The target was a monooxygenase from Rubrobacter.

Target sequence: MHVQIITFGLAGLSDEEYRSNCEAIAPAFTQLPGLIGKTWLANAETNTYGGVYLWRDRRAMENYEASDIYRGMLANPHLVGVNARSFSVIEAATSVTSNLDGPDRYEPETRLQYAPGGAVFLP

Starting nanobody, numbered sequentially along the chain: EVQLVESGGGLVQPGGSLRLSCAASGRYDRILLMGWFRQAPGKGRELVASINAKGSKTYYPDSVEGRFTISRDNAKRMVYLQMNSLRAEDTAVYYCAAYSPDSVSFGFNYWGQGTQVTVSS

Every structure and outcome here is a computed prediction, not a laboratory measurement.

The first candidate made two changes to the nanobody, S50→P in CDR2 and F108→L in CDR3, and was expected to reduce affinity. F108 had rested against target A24 and I25, while S50 only grazed target P27. No reliable binding pose emerged, so neither change could be blamed individually.

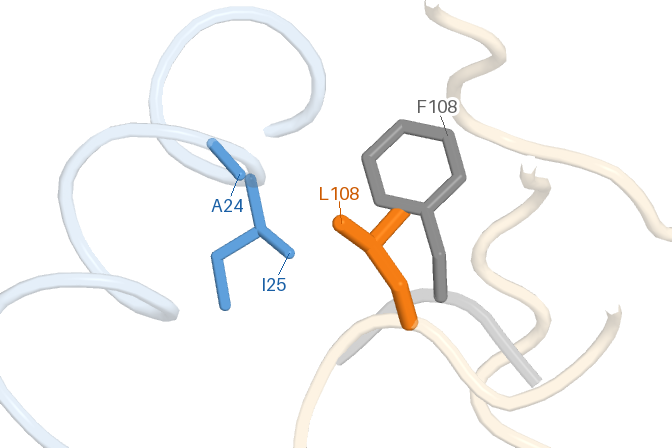
F108→L beside target A24 and I25, with the old side chain gray, the new one orange and target residues blue. Only one of the repeated predictions is pictured each time, with dashes for its possible hydrogen bonds; only those that persist from model to model count as bonds in the text.

Pairing R30→N in CDR1 with F106→E also lowered predicted affinity. R30 had formed a salt bridge with target D68, and F106 had lain against target L13, Y18, N21 and I25. The pose became uncertain, perhaps because a charge suited that largely hydrophobic patch poorly.

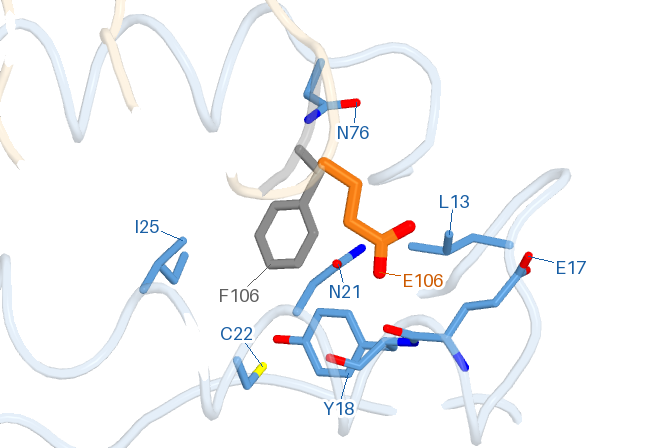
F106→E overlaid on the earlier pose, near target L13, Y18, N21 and I25.

R30→V, L33→F and S50→D together were expected to weaken binding. Valine could not keep the salt bridge, and phenylalanine added bulk where L33, in CDR1, had met target I25, P27 and A28. The complex could not be modelled with confidence.

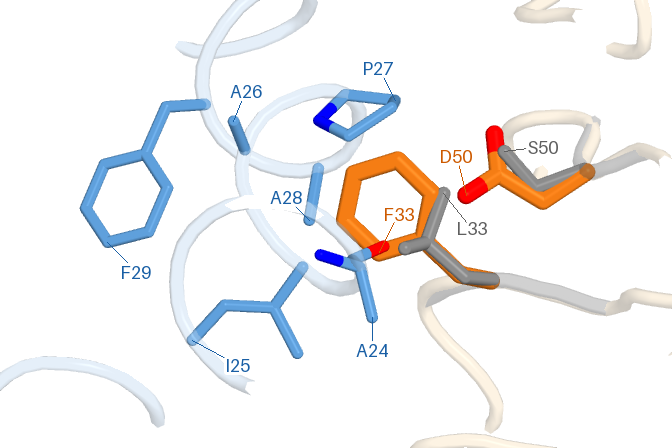
L33→F and S50→D overlaid on the earlier pose, near target A24, I25, P27 and A28.

Affinity was likewise predicted to fall with L32→G, K57→R and F108→R. L32 had touched target I69 and made a backbone hydrogen bond to target Q31, while K57 lay against target T30. No dependable pose remained, possibly because two hydrophobic side chains were lost.

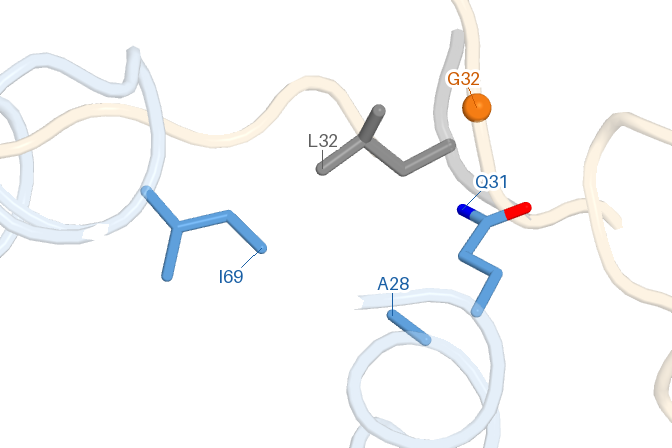
L32→G overlaid on the earlier pose, near target A28, Q31 and I69.

The candidate with L33→I and Y99→W was expected to enhance affinity greatly, and became the working design. I33 kept the leucine's contacts. In CDR3, Y99 had touched target I25 and A28, whereas the larger tryptophan spanned target I25 and I69. Binder S50 and N52 also gained hydrogen bonds to the target backbone at A24 and P27, respectively, suggesting a closer fit for CDR2.

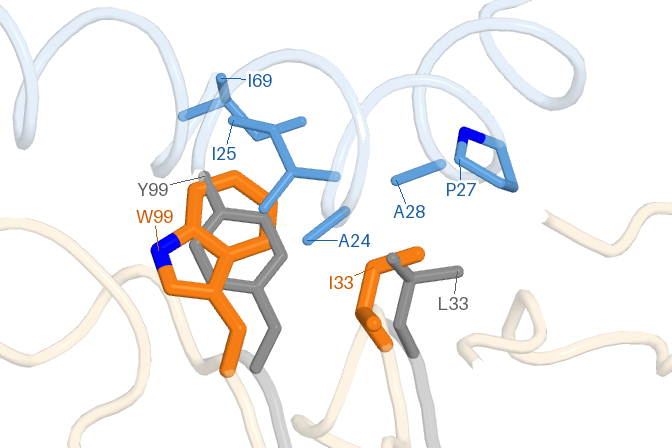
L33→I and Y99→W among target A24, I25, P27, A28 and I69.

Combining W99→Y with F106→Y reduced expected affinity. The pose shifted, and Y99 kept target I25 but lost I69. Y106 met target M73 and N76, leaving the phenylalanine's patch around target L13, Y18 and H78. Binder N52 lost its bond to the target backbone.

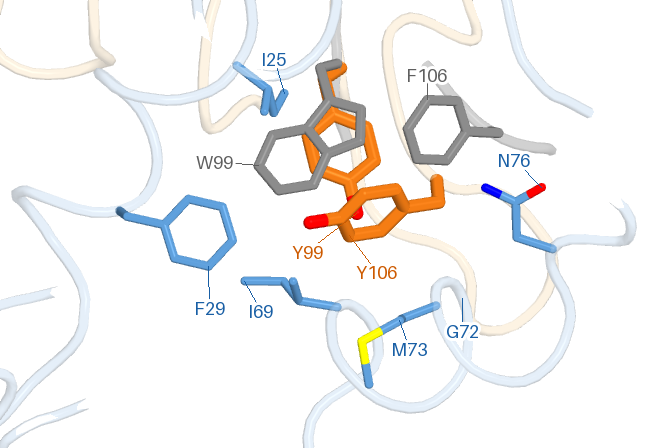
F106→Y and W99→Y near target I25, I69, M73 and N76, with the old binder overlaid on the new pose.

S56→N and G107→N gave a candidate expected to bind less tightly. Binder position 56 made no lasting contact in either form, and N107 gained a hydrogen bond to target N21, which glycine had only brushed. These contacts did not explain the decline.

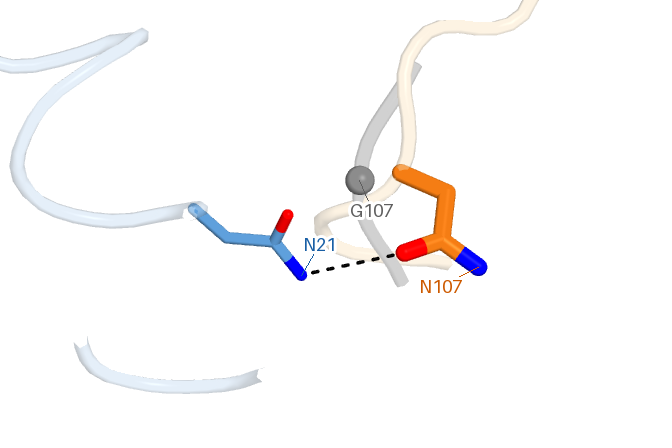
G107→N beside target N21.

On its own, W99→Y was expected to reduce affinity. Tyrosine again touched target I25 without reaching I69, and binder S50, N52 and K57 each lost an interaction. This isolated the value of tryptophan, whose broader ring probably filled the hydrophobic surface better and helped seat CDR2.

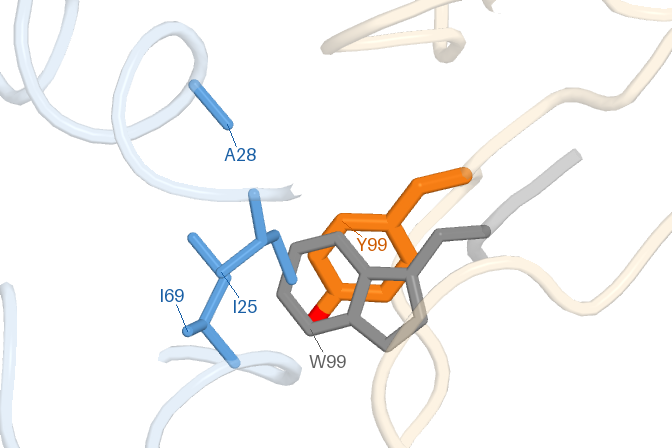
W99→Y near target I25, A28 and I69.

A large loss of affinity was predicted for I33→T, S50→D and Y59→H. I33 had covered target I25, P27 and A28, S50 had bonded to the backbone of target A24, and Y59, in CDR2, had hydrogen-bonded to target E23. No credible pose was found. Aspartate may have been a poor partner for the backbone and nearby E23, though its effect was not separated.

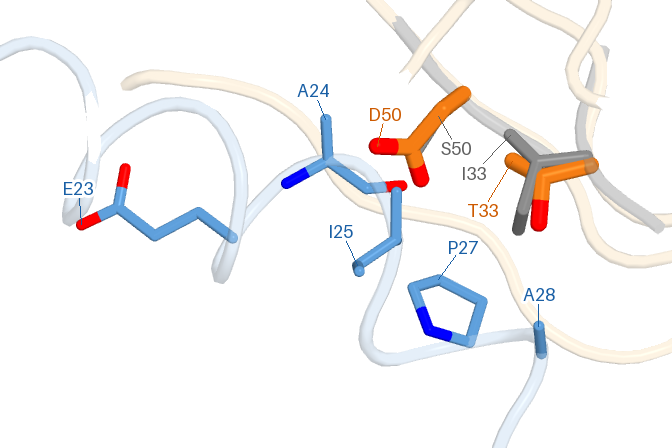
I33→T and S50→D overlaid on the earlier pose, near target E23, A24, I25 and A28.

V104→T, F106→L and G107→P left expected affinity about the same, and were not kept. T104 made no steady contact, and L106 retained only target N76 from the phenylalanine's patch. P107 reached target I25, which may have offset that loss.

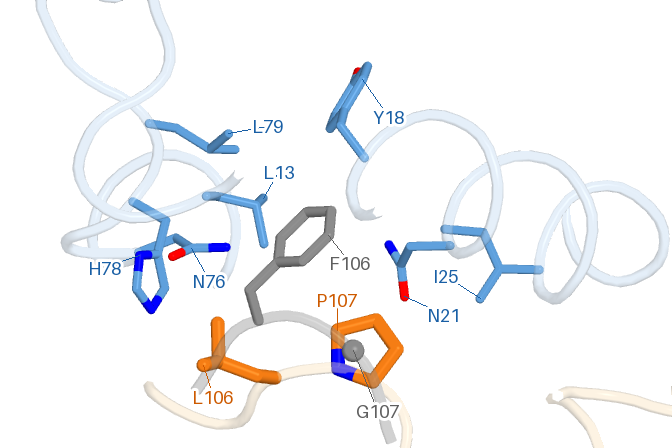
F106→L and G107→P near target L13, Y18, I25 and N76.

With Y59→E and F106→Y, predicted affinity dropped sharply. E59 still touched target P27 but lost the hydrogen bond to target E23, a like charge that plausibly repelled it. Y106 moved onto target I25, F29, I69, M73 and L79, while binder P101 lost target I69.

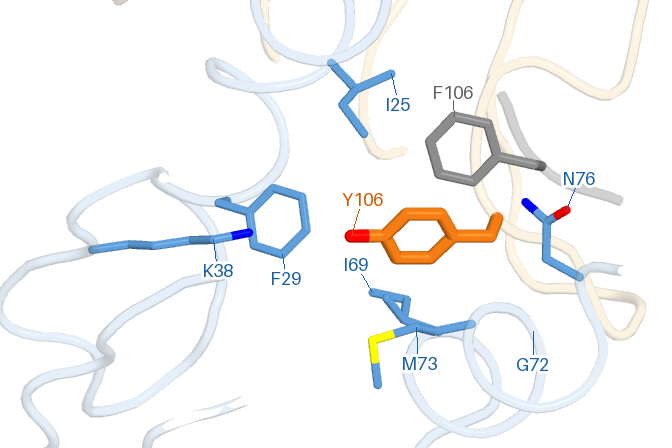
F106→Y near target I25, F29, I69 and M73, with the old binder overlaid on the new pose.

Y59→P with F106→H was also expected to reduce affinity greatly. Proline kept target P27 but could not donate a hydrogen bond to target E23. H106 formed hydrogen bonds with target N21 and H78, yet binder W99 lost target I69. The new polar contacts apparently did not make up for the losses.

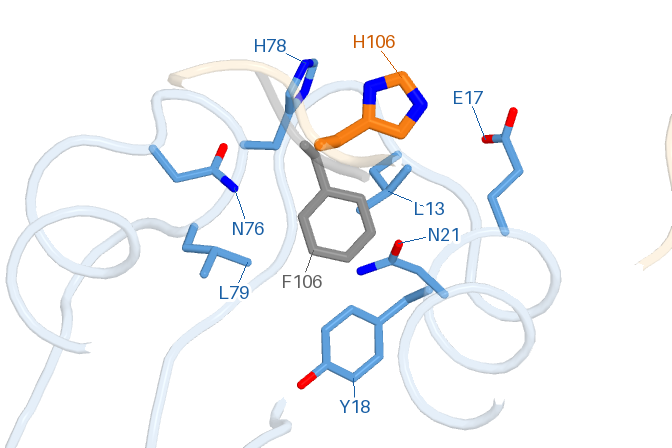
F106→H near target L13, N21 and H78.

The candidate carrying T58→L and Y59→W was predicted to bind far more weakly. T58 had only skimmed target P27, whereas Y59 had lain against both P27 and E23. Tryptophan may have been too bulky there, but without a trustworthy pose the cause stayed unclear.

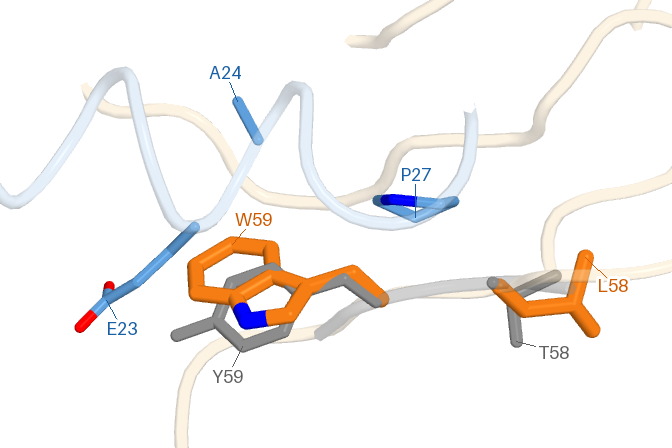
Y59→W and T58→L overlaid on the earlier pose, near target E23, A24 and P27.

L32→F, N52→F and S105→G brought another steep fall in expected affinity. L32 had touched target I69, and S105 had grazed target N76. N52 had hydrogen-bonded to target T30, Q31 and the P27 backbone, which a phenylalanine side chain could not do. The pose was again unresolved.

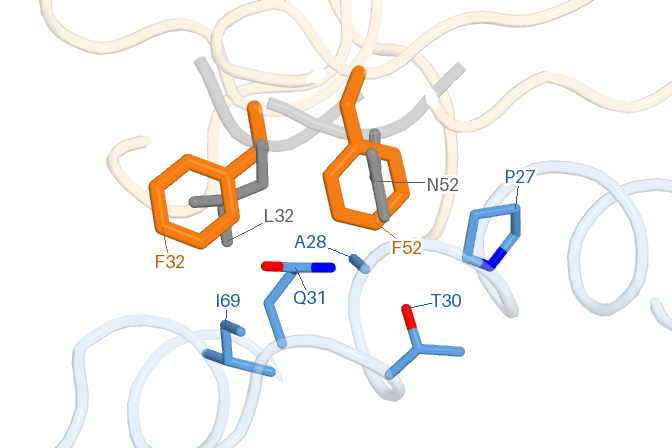
N52→F and L32→F near target P27, T30, Q31 and I69.

Little difference in affinity was expected from R30→N, S50→V and Y59→H, and the working design stayed as it was. N30 gave up the salt bridge to target D68, and V50 traded its hydrogen bond for nonpolar contact with target A24 and P27. H59 preserved the bond to target E23. Asparagine and histidine were therefore tolerable here, pointing to the accompanying changes in their earlier appearances.

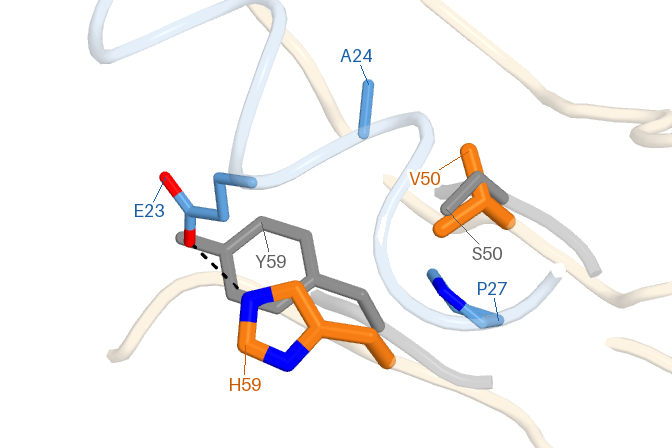
S50→V and Y59→H beside target E23, A24 and P27.

S105→A and F106→I were expected to reduce affinity. A105 made no stable contact, I106 kept only target L13, and binder W99 lost target I69. The branched side chain seemed to cover less of the target than the aromatic ring had.

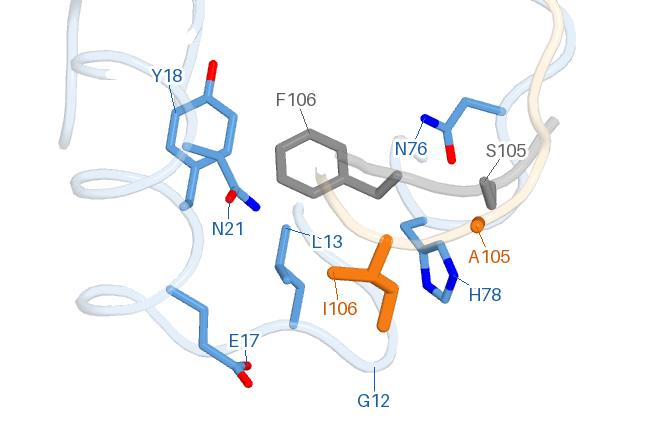
F106→I and S105→A near target L13, Y18, N21 and N76.

The single change D102→S in CDR3 was expected to enhance affinity, and entered the working design. Neither residue touched the target consistently, so contacts offered no explanation. Removing a charge may have affected the loop's shape or eased longer-range repulsion.

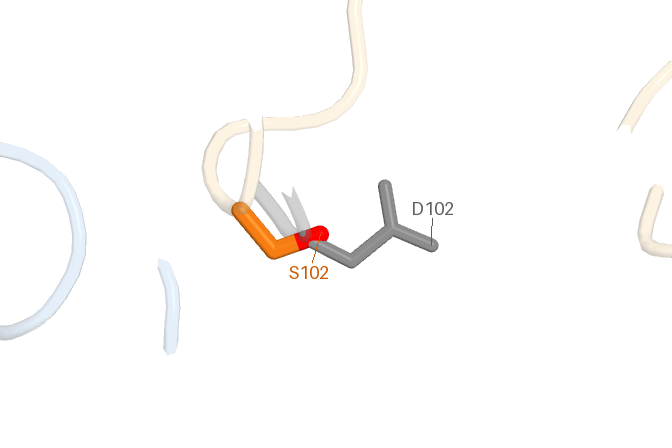
D102→S, with no target residue close enough to be drawn.

Together, I33→A, K57→S and F106→Y enhanced predicted affinity and were carried forward. The pose shifted. A33 touched only target A28, giving up I25 and P27, while S57 kept the lysine's contacts with target P27 and T30. Y106 left the patch around target L13 for target I25, I69, G72, M73 and N76. Binder W99 gained target A28 and F29, and binder F108 gained target I25, although N52 lost its bond to the target backbone. Alanine may have made room for the aromatic rings. Since Y106 had also appeared in candidates predicted to be weaker, the credit belonged to the combination.

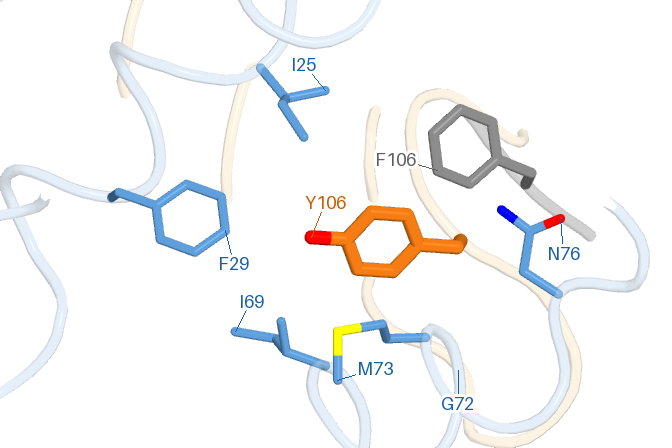
F106→Y near target I25, I69, G72, M73 and N76, with the old binder overlaid on the new pose.

This candidate was the best overall, with a confidently modelled interface and an expected affinity far above the starting nanobody's. It differed from the start by L33→A, K57→S, Y99→W, D102→S and F106→Y.

Final sequence: EVQLVESGGGLVQPGGSLRLSCAASGRYDRILAMGWFRQAPGKGRELVASINAKGSSTYYPDSVEGRFTISRDNAKRMVYLQMNSLRAEDTAVYYCAAWSPSSVSYGFNYWGQGTQVTVSS

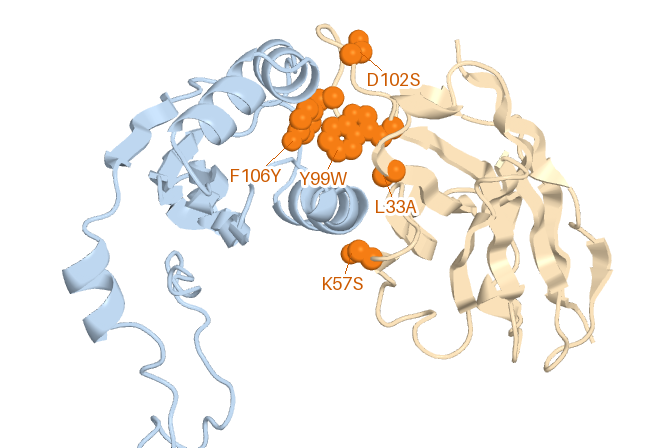
The final complex, with the target pale blue, the binder pale orange and side chains that differ from the start shown as orange spheres.

The predictions favored a binder that covered the target's helical hydrophobic surface at I25, A28, F29, I69 and M73 with large CDR3 rings. Tryptophan at binder position 99 had the clearest support, joined by Y106 and F108, with L32, P101 and a small A33 alongside. Along the neighboring polar edge, they favored hydrogen-bonding side chains in CDR2: N52 for target T30 and Q31, and tyrosine or histidine at 59 for target E23. Binder position 50 suited a small, uncharged residue against target A24. Serine was preferred to aspartate at binder position 102, and the salt bridge from binder R30 appeared dispensable.

The changes to avoid, judged mostly from combinations, were acidic residues at binder positions 50 and 59, charges replacing the rings at 106 and 108, and bulky replacements at 52 or 59. Gaining a hydrogen bond did not by itself ensure higher predicted affinity.